Fitting a nanobody to a PqqD family protein

The site on this PqqD family protein poses a mixed chemical problem. Its helices and strands expose aliphatic and aromatic side chains, with charged and polar groups close beside them. A binder must cover the nonpolar surface without stranding those groups, which pay a price for losing water unless they find new partners.

The target sequence is: MDSISEDACFEPVSNLEVSEVPDGFVIYDEPNGKVHYLNPTAAIIYSLCNGKKTVADIQSFIRSAYETDEKTELDGFFQELSDANLIVKRK

The starting nanobody is: EVKLVESGGGLVQPGGSLRLSCAASGSLSSLLIVGWYRQTPGKQRDLVADIILDSLINYGDSVKGRFTISRDNTKNTVYLQMNSLKPEDTAVYYCYGQTLLSKEYWGQGTQVTVSS

Modelled complex:
């Protein structure tokens, strides 16, 4: 799949209802009648998508916290969140 | 709800040092990100330093090597040690916090002035 720019910043799509559950997040997109589940890793990545942290910043944290350096797998989280309309590239 | 209160700002000569403190009214461990931003008039707030959980520390390029961020969870306080201060460091410094659910908290700001 397409690589994600390390300089990119993502921010959450507005007007979503996010709830913490024992093993991640449940996100309600009521206008579209959709419910999304994020596992613990995806939930952390979603929370770090604050419009201020770059993809590189988030990847560095995940590598430090989870002792992984699989760039392709981490890009997959950003792509999946974007495809689900949960995050949007800031610019 | 978290309240952040900065202290330690003031006037200092170039080359001097200051230590900023940020006292939190809630537990710092409830915040995913804690840190410091600064702002000069007419500009956006710029990252100075932050800590993600108790794990990764990031510094802005212009302060790397001169400033040190730390946290003391027992005192519920975040510190910014600023050494080798330059006139360009003159700004209002804001304590920043973000929860896991993306709620953001900002302090009221403390003025740091480095006069030449």
């Amino acid at each position: 799949m397409d690589s994600i720019s390390e300089d990119a910043c993502f921010e959450p799509v507005s007007n979503l209802e996010v709830s913490e559950v024992p093993d991640g997040f449940v996100i309600y997109d009521e206008p579209n009648g959709k419910v999304h589940y994020l596992n613990p890793t995806a939930a952390i990545i979603y929370s770090l998508c604050n419009g201020k942290k770059t993809v590189a910043d988030i990847q560095s944290f995940i590598r430090s916290a989870y002792e992984t350096d699989e760039k392709t797998e981490l890009d997959g989280f950003f792509q999946e969140l974007s495809d689900a309309n949960l995050i949007v590239k800031r610019k | 709800e978290v309240k952040l209160v900065e202290s330690g700002g003031g006037l200092v000569q170039p080359g001097g040092s200051l230590r900023l403190s940020c006292a939190a009214s809630g537990s710092l461990s409830s915040l995913l990100i804690v840190g410091w931003y600064r702002q000069t008039p007419g500009k956006q707030r710029d990252l100075v330093a932050d800590i993600i959980l108790d794990s990764l520390i990031n510094y802005g390029d212009s302060v790397k090597g001169r400033f040190t961020i730390s946290r003391d969870n027992t005192k519920n306080t975040v510190y910014l040690q600023m050494n080798s201060l330059k006139p360009e460091d003159t700004a209002v410094y804001y304590c920043y916090g973000q929860t896991l659910l993306s709620k953001e908290y900002w302090g009221q700001g403390t003025q740091v002035t480095v006069s030449s």

All structures and binding effects described here are computed, and none is measured. Residues are numbered sequentially along each chain, not by an antibody convention.

In the starting model, the binder's CDR1 loop rests Leu32 and Ile33 against target Leu48, CDR2 lies over target Phe61 and Lys53, and CDR3 stretches from target Phe25 to Lys52. Each candidate makes one replacement in the parent sequence, meaning the best design so far, and is compared with it.

Candidate 1. L101I alters a CDR3 leucine that lies against the target's strand residues Glu20 and Phe25. On this prediction, L101I would make binding weaker. Ile101 still meets Phe25 but no longer reaches Glu20. The two side chains are isomers, so the likely cause is shape: isoleucine branches nearer the backbone and spreads its bulk differently. Leu101 stays.

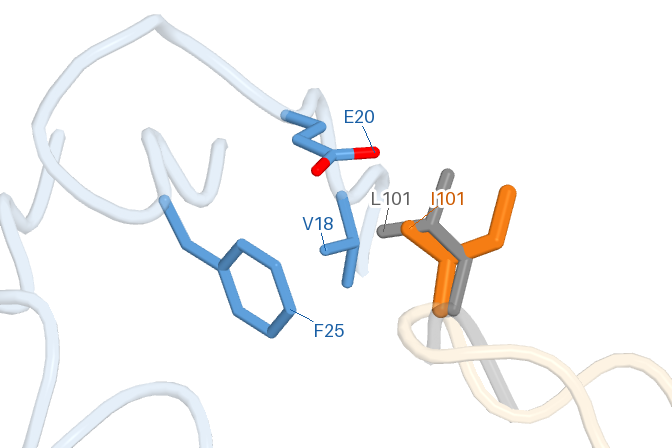
L101I beside target Val18, Glu20 and Phe25, with the old side chain gray, the new one orange and target residues blue. Dashes in these pictures mark polar contacts in a single prediction; the description keeps to bonds found in a majority of the models.

Candidate 2. D50I replaces the CDR2 aspartate that forms a salt bridge with Lys53, in a target loop. Here is the call for D50I: predicted binding is sharply down. The model cannot place this binder reliably, so there are no new contacts to read. Isoleucine presumably leaves the lysine's positive charge without a partner. Asp50 stays.

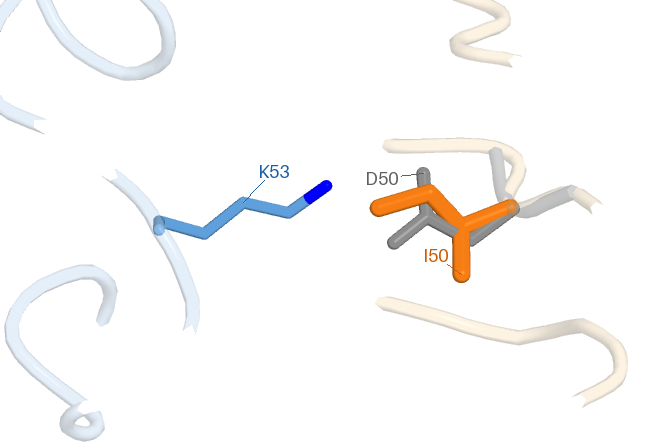
D50I near target Lys53, with the candidate superimposed on the parent's pose.

Candidate 3. Y96D changes a CDR3 tyrosine that only grazes target Asn50 and Lys52. Following Y96D, this binder is expected to bind about as tightly as the parent sequence. Asp96 makes no lasting contact with the target. A nearby lysine evidently does not guarantee a salt bridge, and the replacement is not adopted.

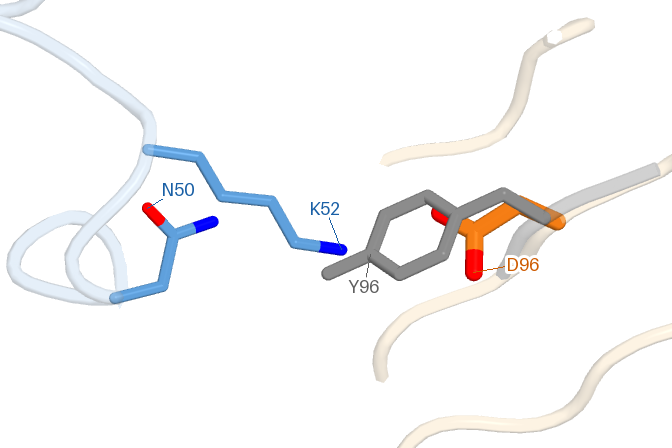
Y96D with target Asn50 and Lys52.

Candidate 4. L100Q acts on a CDR3 leucine whose side chain leans on target Phe25 while its backbone hydrogen-bonds to target Ser47. The binder with L100Q is a weaker predicted hit than the parent sequence. Gln100 preserves both contacts, and binder Leu101 gains one with target Val18, so the contacts alone do not explain the loss. Perhaps the neutral amide gives up nonpolar surface without earning a strong polar interaction in return. Leu100 stays.

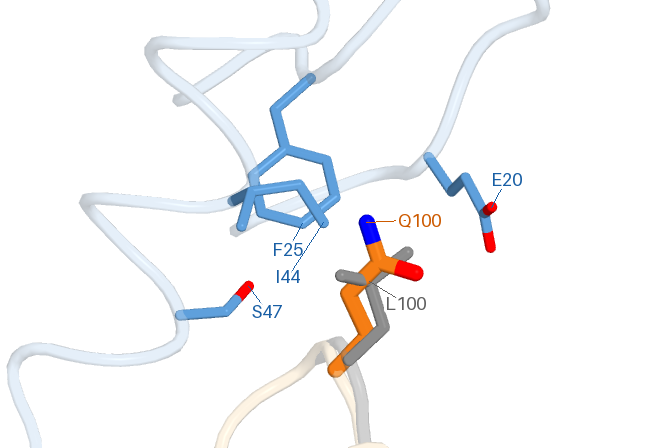
L100Q among target Glu20, Phe25, Ile44 and Ser47.

Candidate 5. L100F puts an aromatic ring in place of the same leucine, next to target Phe25 and Ser47. On this prediction, L100F would leave binding essentially unchanged. The backbone bond to Ser47 survives, while the ring settles against target Ile44 instead of Phe25. One hydrophobic contact seems to be traded for another of similar worth, and the parent sequence stands.

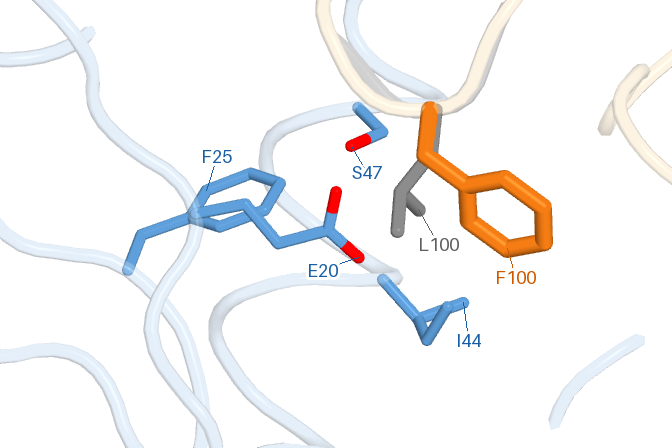
L100F among target Glu20, Phe25, Ile44 and Ser47.

Candidate 6. E104D shortens the CDR3 glutamate that pairs with Lys52 in the target's loop. The call for E104D is that computed binding is steeply down. No dependable bound arrangement emerges. Since the charge is unchanged, the probable issue is reach: one methylene fewer may hold the carboxylate too far from the lysine. Glu104 stays.

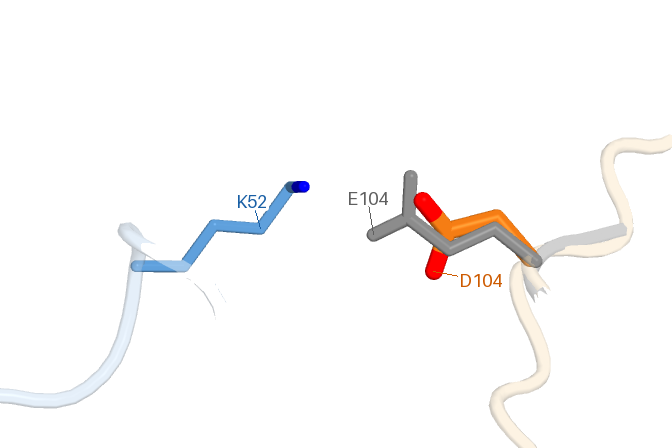
E104D near target Lys52, with the candidate overlaid on the parent's pose.

Candidate 7. L56V trims a CDR2 leucine that touches target Ser60 and the helix residue Phe61. Following L56V, the binder is predicted to hold the target more tightly. Val56 keeps Phe61 and meets Ser64 in place of Ser60, and over in CDR3, Leu100 picks up target Ile44. The compact side chain may let the whole nanobody seat itself better against the helices. This candidate becomes the parent sequence.

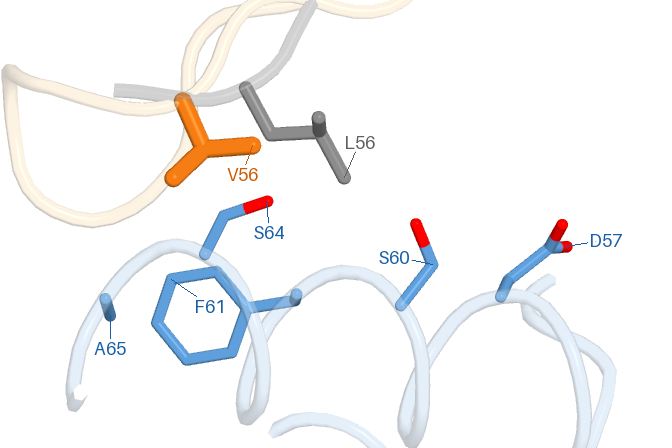
L56V with target Asp57, Ser60, Phe61, Ser64 and Ala65.

Candidate 8. I52Y enlarges the CDR2 isoleucine that sits against the target's helix residues Leu48 and Phe61. The binder with I52Y is a far weaker predicted hit than the parent sequence. Its position on the target becomes uncertain. A plausible reading is that this spot is closely fitted to isoleucine and cannot take a phenol ring. Ile52 stays.

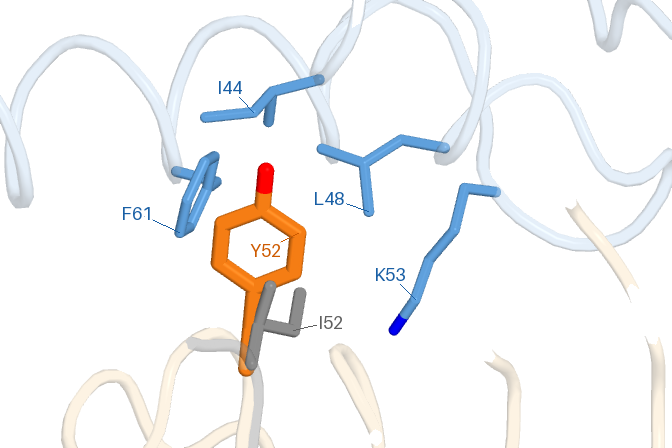
I52Y near target Ile44, Leu48, Lys53 and Phe61, with the candidate superimposed on the parent's pose.

Candidate 9. Q98S replaces a CDR3 glutamine that hydrogen-bonds to target Asn50 and to the backbone of target Ser47. On this prediction, Q98S would make binding much weaker. The model settles on no trustworthy complex. Serine can form hydrogen bonds too, but it is probably too short to link these partners as the long amide does. Gln98 stays.

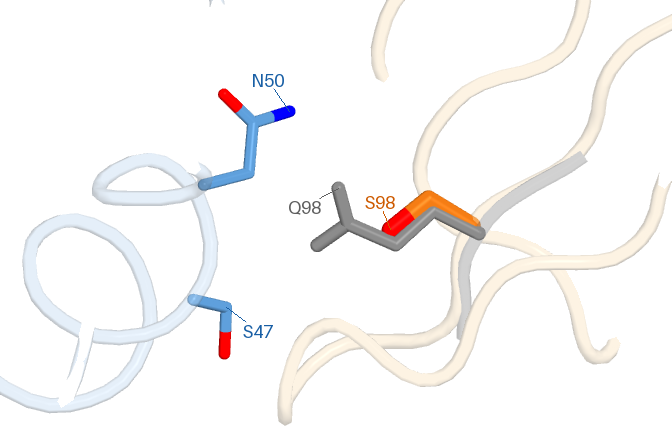
Q98S near target Ser47 and Asn50, with the candidate overlaid on the parent's pose.

Candidate 10. Y96E returns to the tyrosine that brushes target Asn50 and Lys52, this time with the longer acid. Here is the call for Y96E: predicted binding is down. Glu96 finds no stable partner, and binder Val56 loses its contact with target Ser64. Neither acid engages Lys52, and the contacts do not make clear why glutamate costs something when aspartate did not. Tyr96 stays.

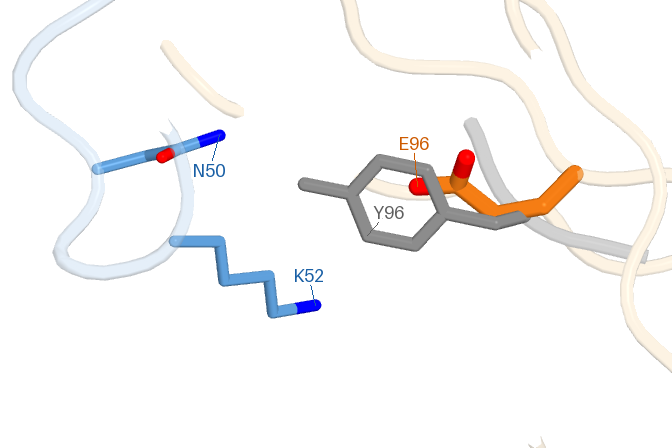
Y96E with target Asn50 and Lys52.

Candidate 11. I52L swaps the isoleucine against target Leu48 and Phe61 for its isomer. Following I52L, the binder is expected to bind far less tightly. Again no reliable placement is found. Size and hydrophobicity hardly change, which suggests that this position depends on the particular branching of isoleucine. The parent sequence stands.

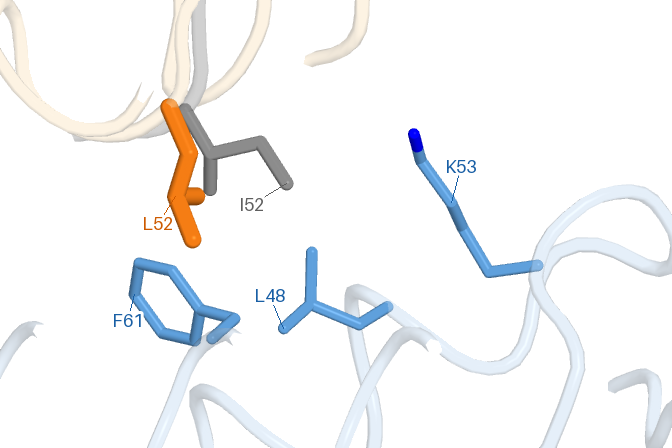
I52L near target Leu48, Lys53 and Phe61, with the candidate superimposed on the parent's pose.

Candidate 12. L100K introduces a positive charge where leucine now touches target Phe25 and Ile44 and bonds through its backbone to Ser47. The binder with L100K is a stronger predicted hit than the parent sequence. Lys100 retains Phe25 and the backbone bond, lets go of Ile44, and forms a salt bridge with target Glu20. Lysine likely suits both neighbors, offering methylenes to the ring and a charged tip to the acid, a pairing that neither glutamine nor phenylalanine can supply. The parent sequence now carries L56V+L100K.

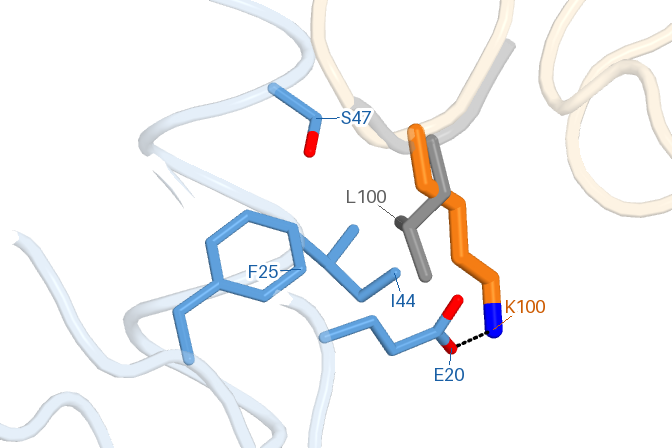
L100K among target Glu20, Phe25, Ile44 and Ser47.

Candidate 13. I52D places a carboxylate where isoleucine meets target Leu48 and Phe61. On this prediction, I52D would weaken binding greatly. The model yields no convincing complex. Although target Lys53 is nearby, aspartate probably sacrifices the nonpolar fit and puts a charge against groups that cannot solvate it. Ile52 stays.

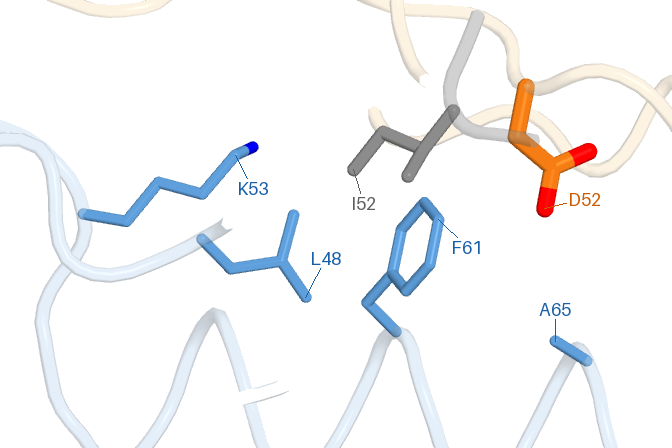
I52D with target Leu48, Lys53, Phe61 and Ala65.

Candidate 14. S102H enlarges a CDR3 serine that makes only glancing contact with target Pro12 and Ser47. The call for S102H is that computed binding is up. His102 nestles against target Pro12, Tyr46, Ser47 and Asn50, and hydrogen-bonds to the backbone of Tyr46, Ser47 and Cys49. It appears to fill space that serine left open, where a target helix gives way to a loop. The parent sequence now carries L56V+L100K+S102H.

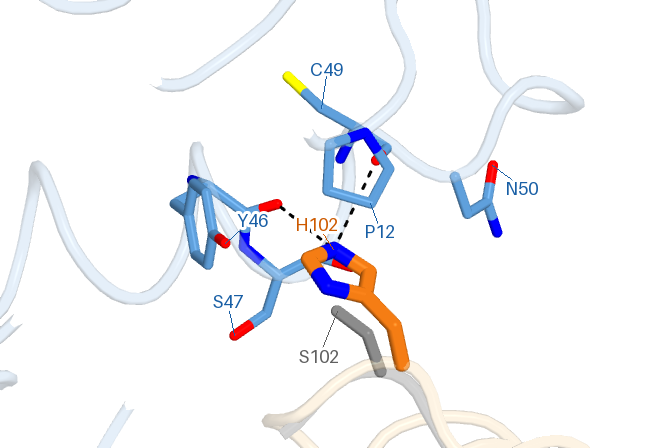
S102H with target Pro12, Tyr46, Ser47, Cys49 and Asn50.

Candidate 15. I52D is tried on this updated parent, whose Ile52 still contacts target Leu48 and Phe61. Following I52D, the binder is predicted to bind much less tightly. This time the contacts can be read: Asp52 touches Phe61 but not Leu48, and neighboring binder Leu53 loses Phe61. This supports the inference that isoleucine holds a small hydrophobic cluster together, and that the added histidine cannot make up for it. Ile52 stays.

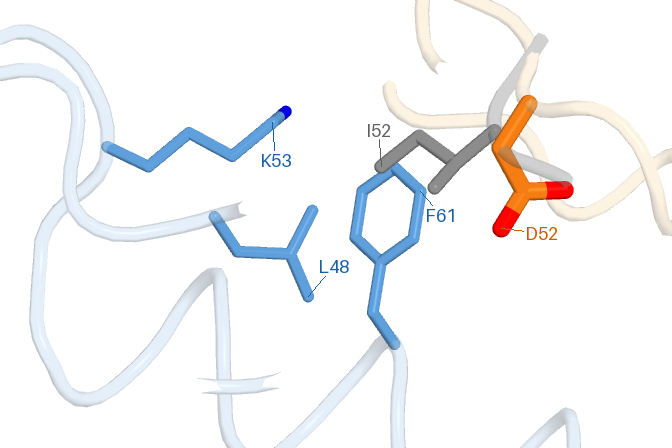
I52D with target Leu48, Lys53 and Phe61.

Candidate 16. L101Y replaces the leucine that now lies across target Val18 and Phe25. The binder with L101Y is a predicted hit comparable to the parent sequence. Tyr101 keeps both contacts and adds a hydrogen bond to target Glu20. That bond may only repay the cost of taking its partners out of water. Leu101 stays.

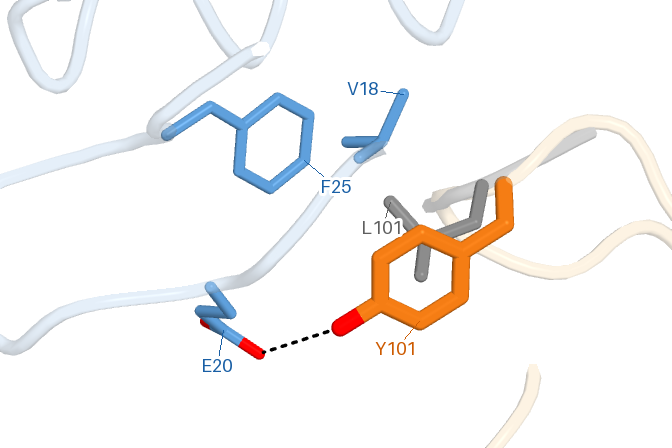
L101Y beside target Val18, Glu20 and Phe25.

Candidate 17. H102L removes the histidine that touches target Pro12, Tyr46, Ser47 and Asn50 and hydrogen-bonds to the nearby backbone. On this prediction, H102L would make little difference to binding. Leu102 touches the same residues without the hydrogen bonds, and binder Leu32 loses target Leu48. The advantage over serine therefore seems to come mainly from filling the space, although leucine's hydrophobicity may also offset the missing bonds. His102 stays.

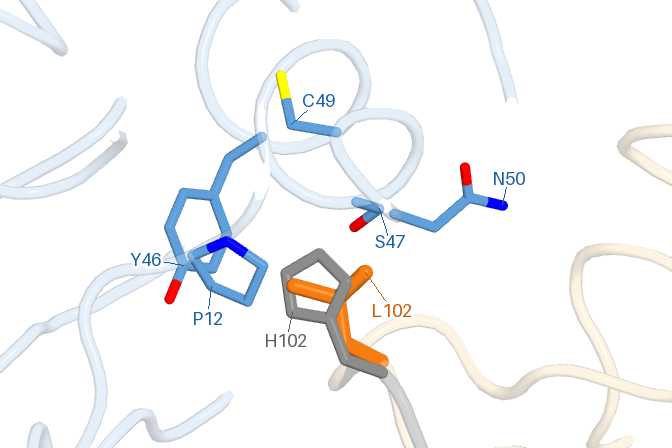
H102L with target Pro12, Tyr46, Ser47, Cys49 and Asn50.

The best design overall is candidate 14, L56V+L100K+S102H. Its predicted binding is far better than that of the starting nanobody, and its interface is modelled with confidence.

Its sequence is: EVKLVESGGGLVQPGGSLRLSCAASGSLSSLLIVGWYRQTPGKQRDLVADIILDSVINYGDSVKGRFTISRDNTKNTVYLQMNSLKPEDTAVYYCYGQTKLHKEYWGQGTQVTVSS

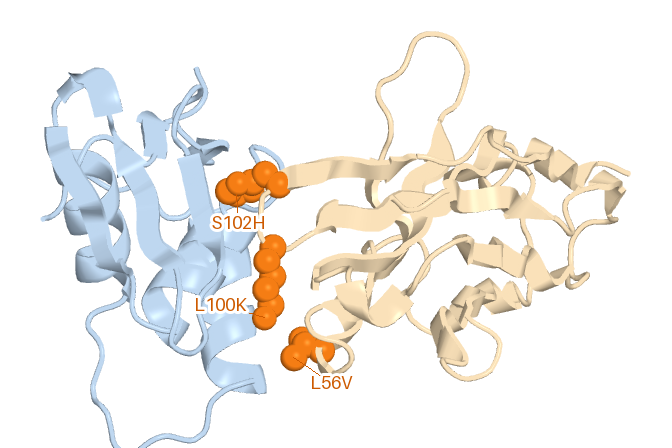
The whole final complex, with the target pale blue, the binder pale orange and the side chains that differ from the start as orange spheres.

What, then, does this target want? The predictions favor a closely fitted hydrophobic cluster over target Leu48 and Phe61, with isoleucine at binder position 52 and compact valine at 56. Binder Leu32, Ile33 and Leu53 complete that cluster, though they are never varied. Around it, the predictions favor polar partners with the right reach: Asp50 for target Lys53, Glu104 for target Lys52, Lys100 for target Glu20, and Gln98 for target Asn50 and the Ser47 backbone. Binder position 102 does best with a space-filling side chain such as histidine or leucine, and position 101 accepts leucine or tyrosine over target Val18 and Phe25.

The predictions argue against disturbing Ile52, even with its isomer, against removing the acid at 50, and against shortening Gln98 or Glu104. Glutamine at 100, isoleucine at 101 and glutamate at 96 carry smaller predicted penalties. An added charge or hydrogen bond is not enough in itself: the modelled gains come with side chains whose length and shape suit their particular patch of the target.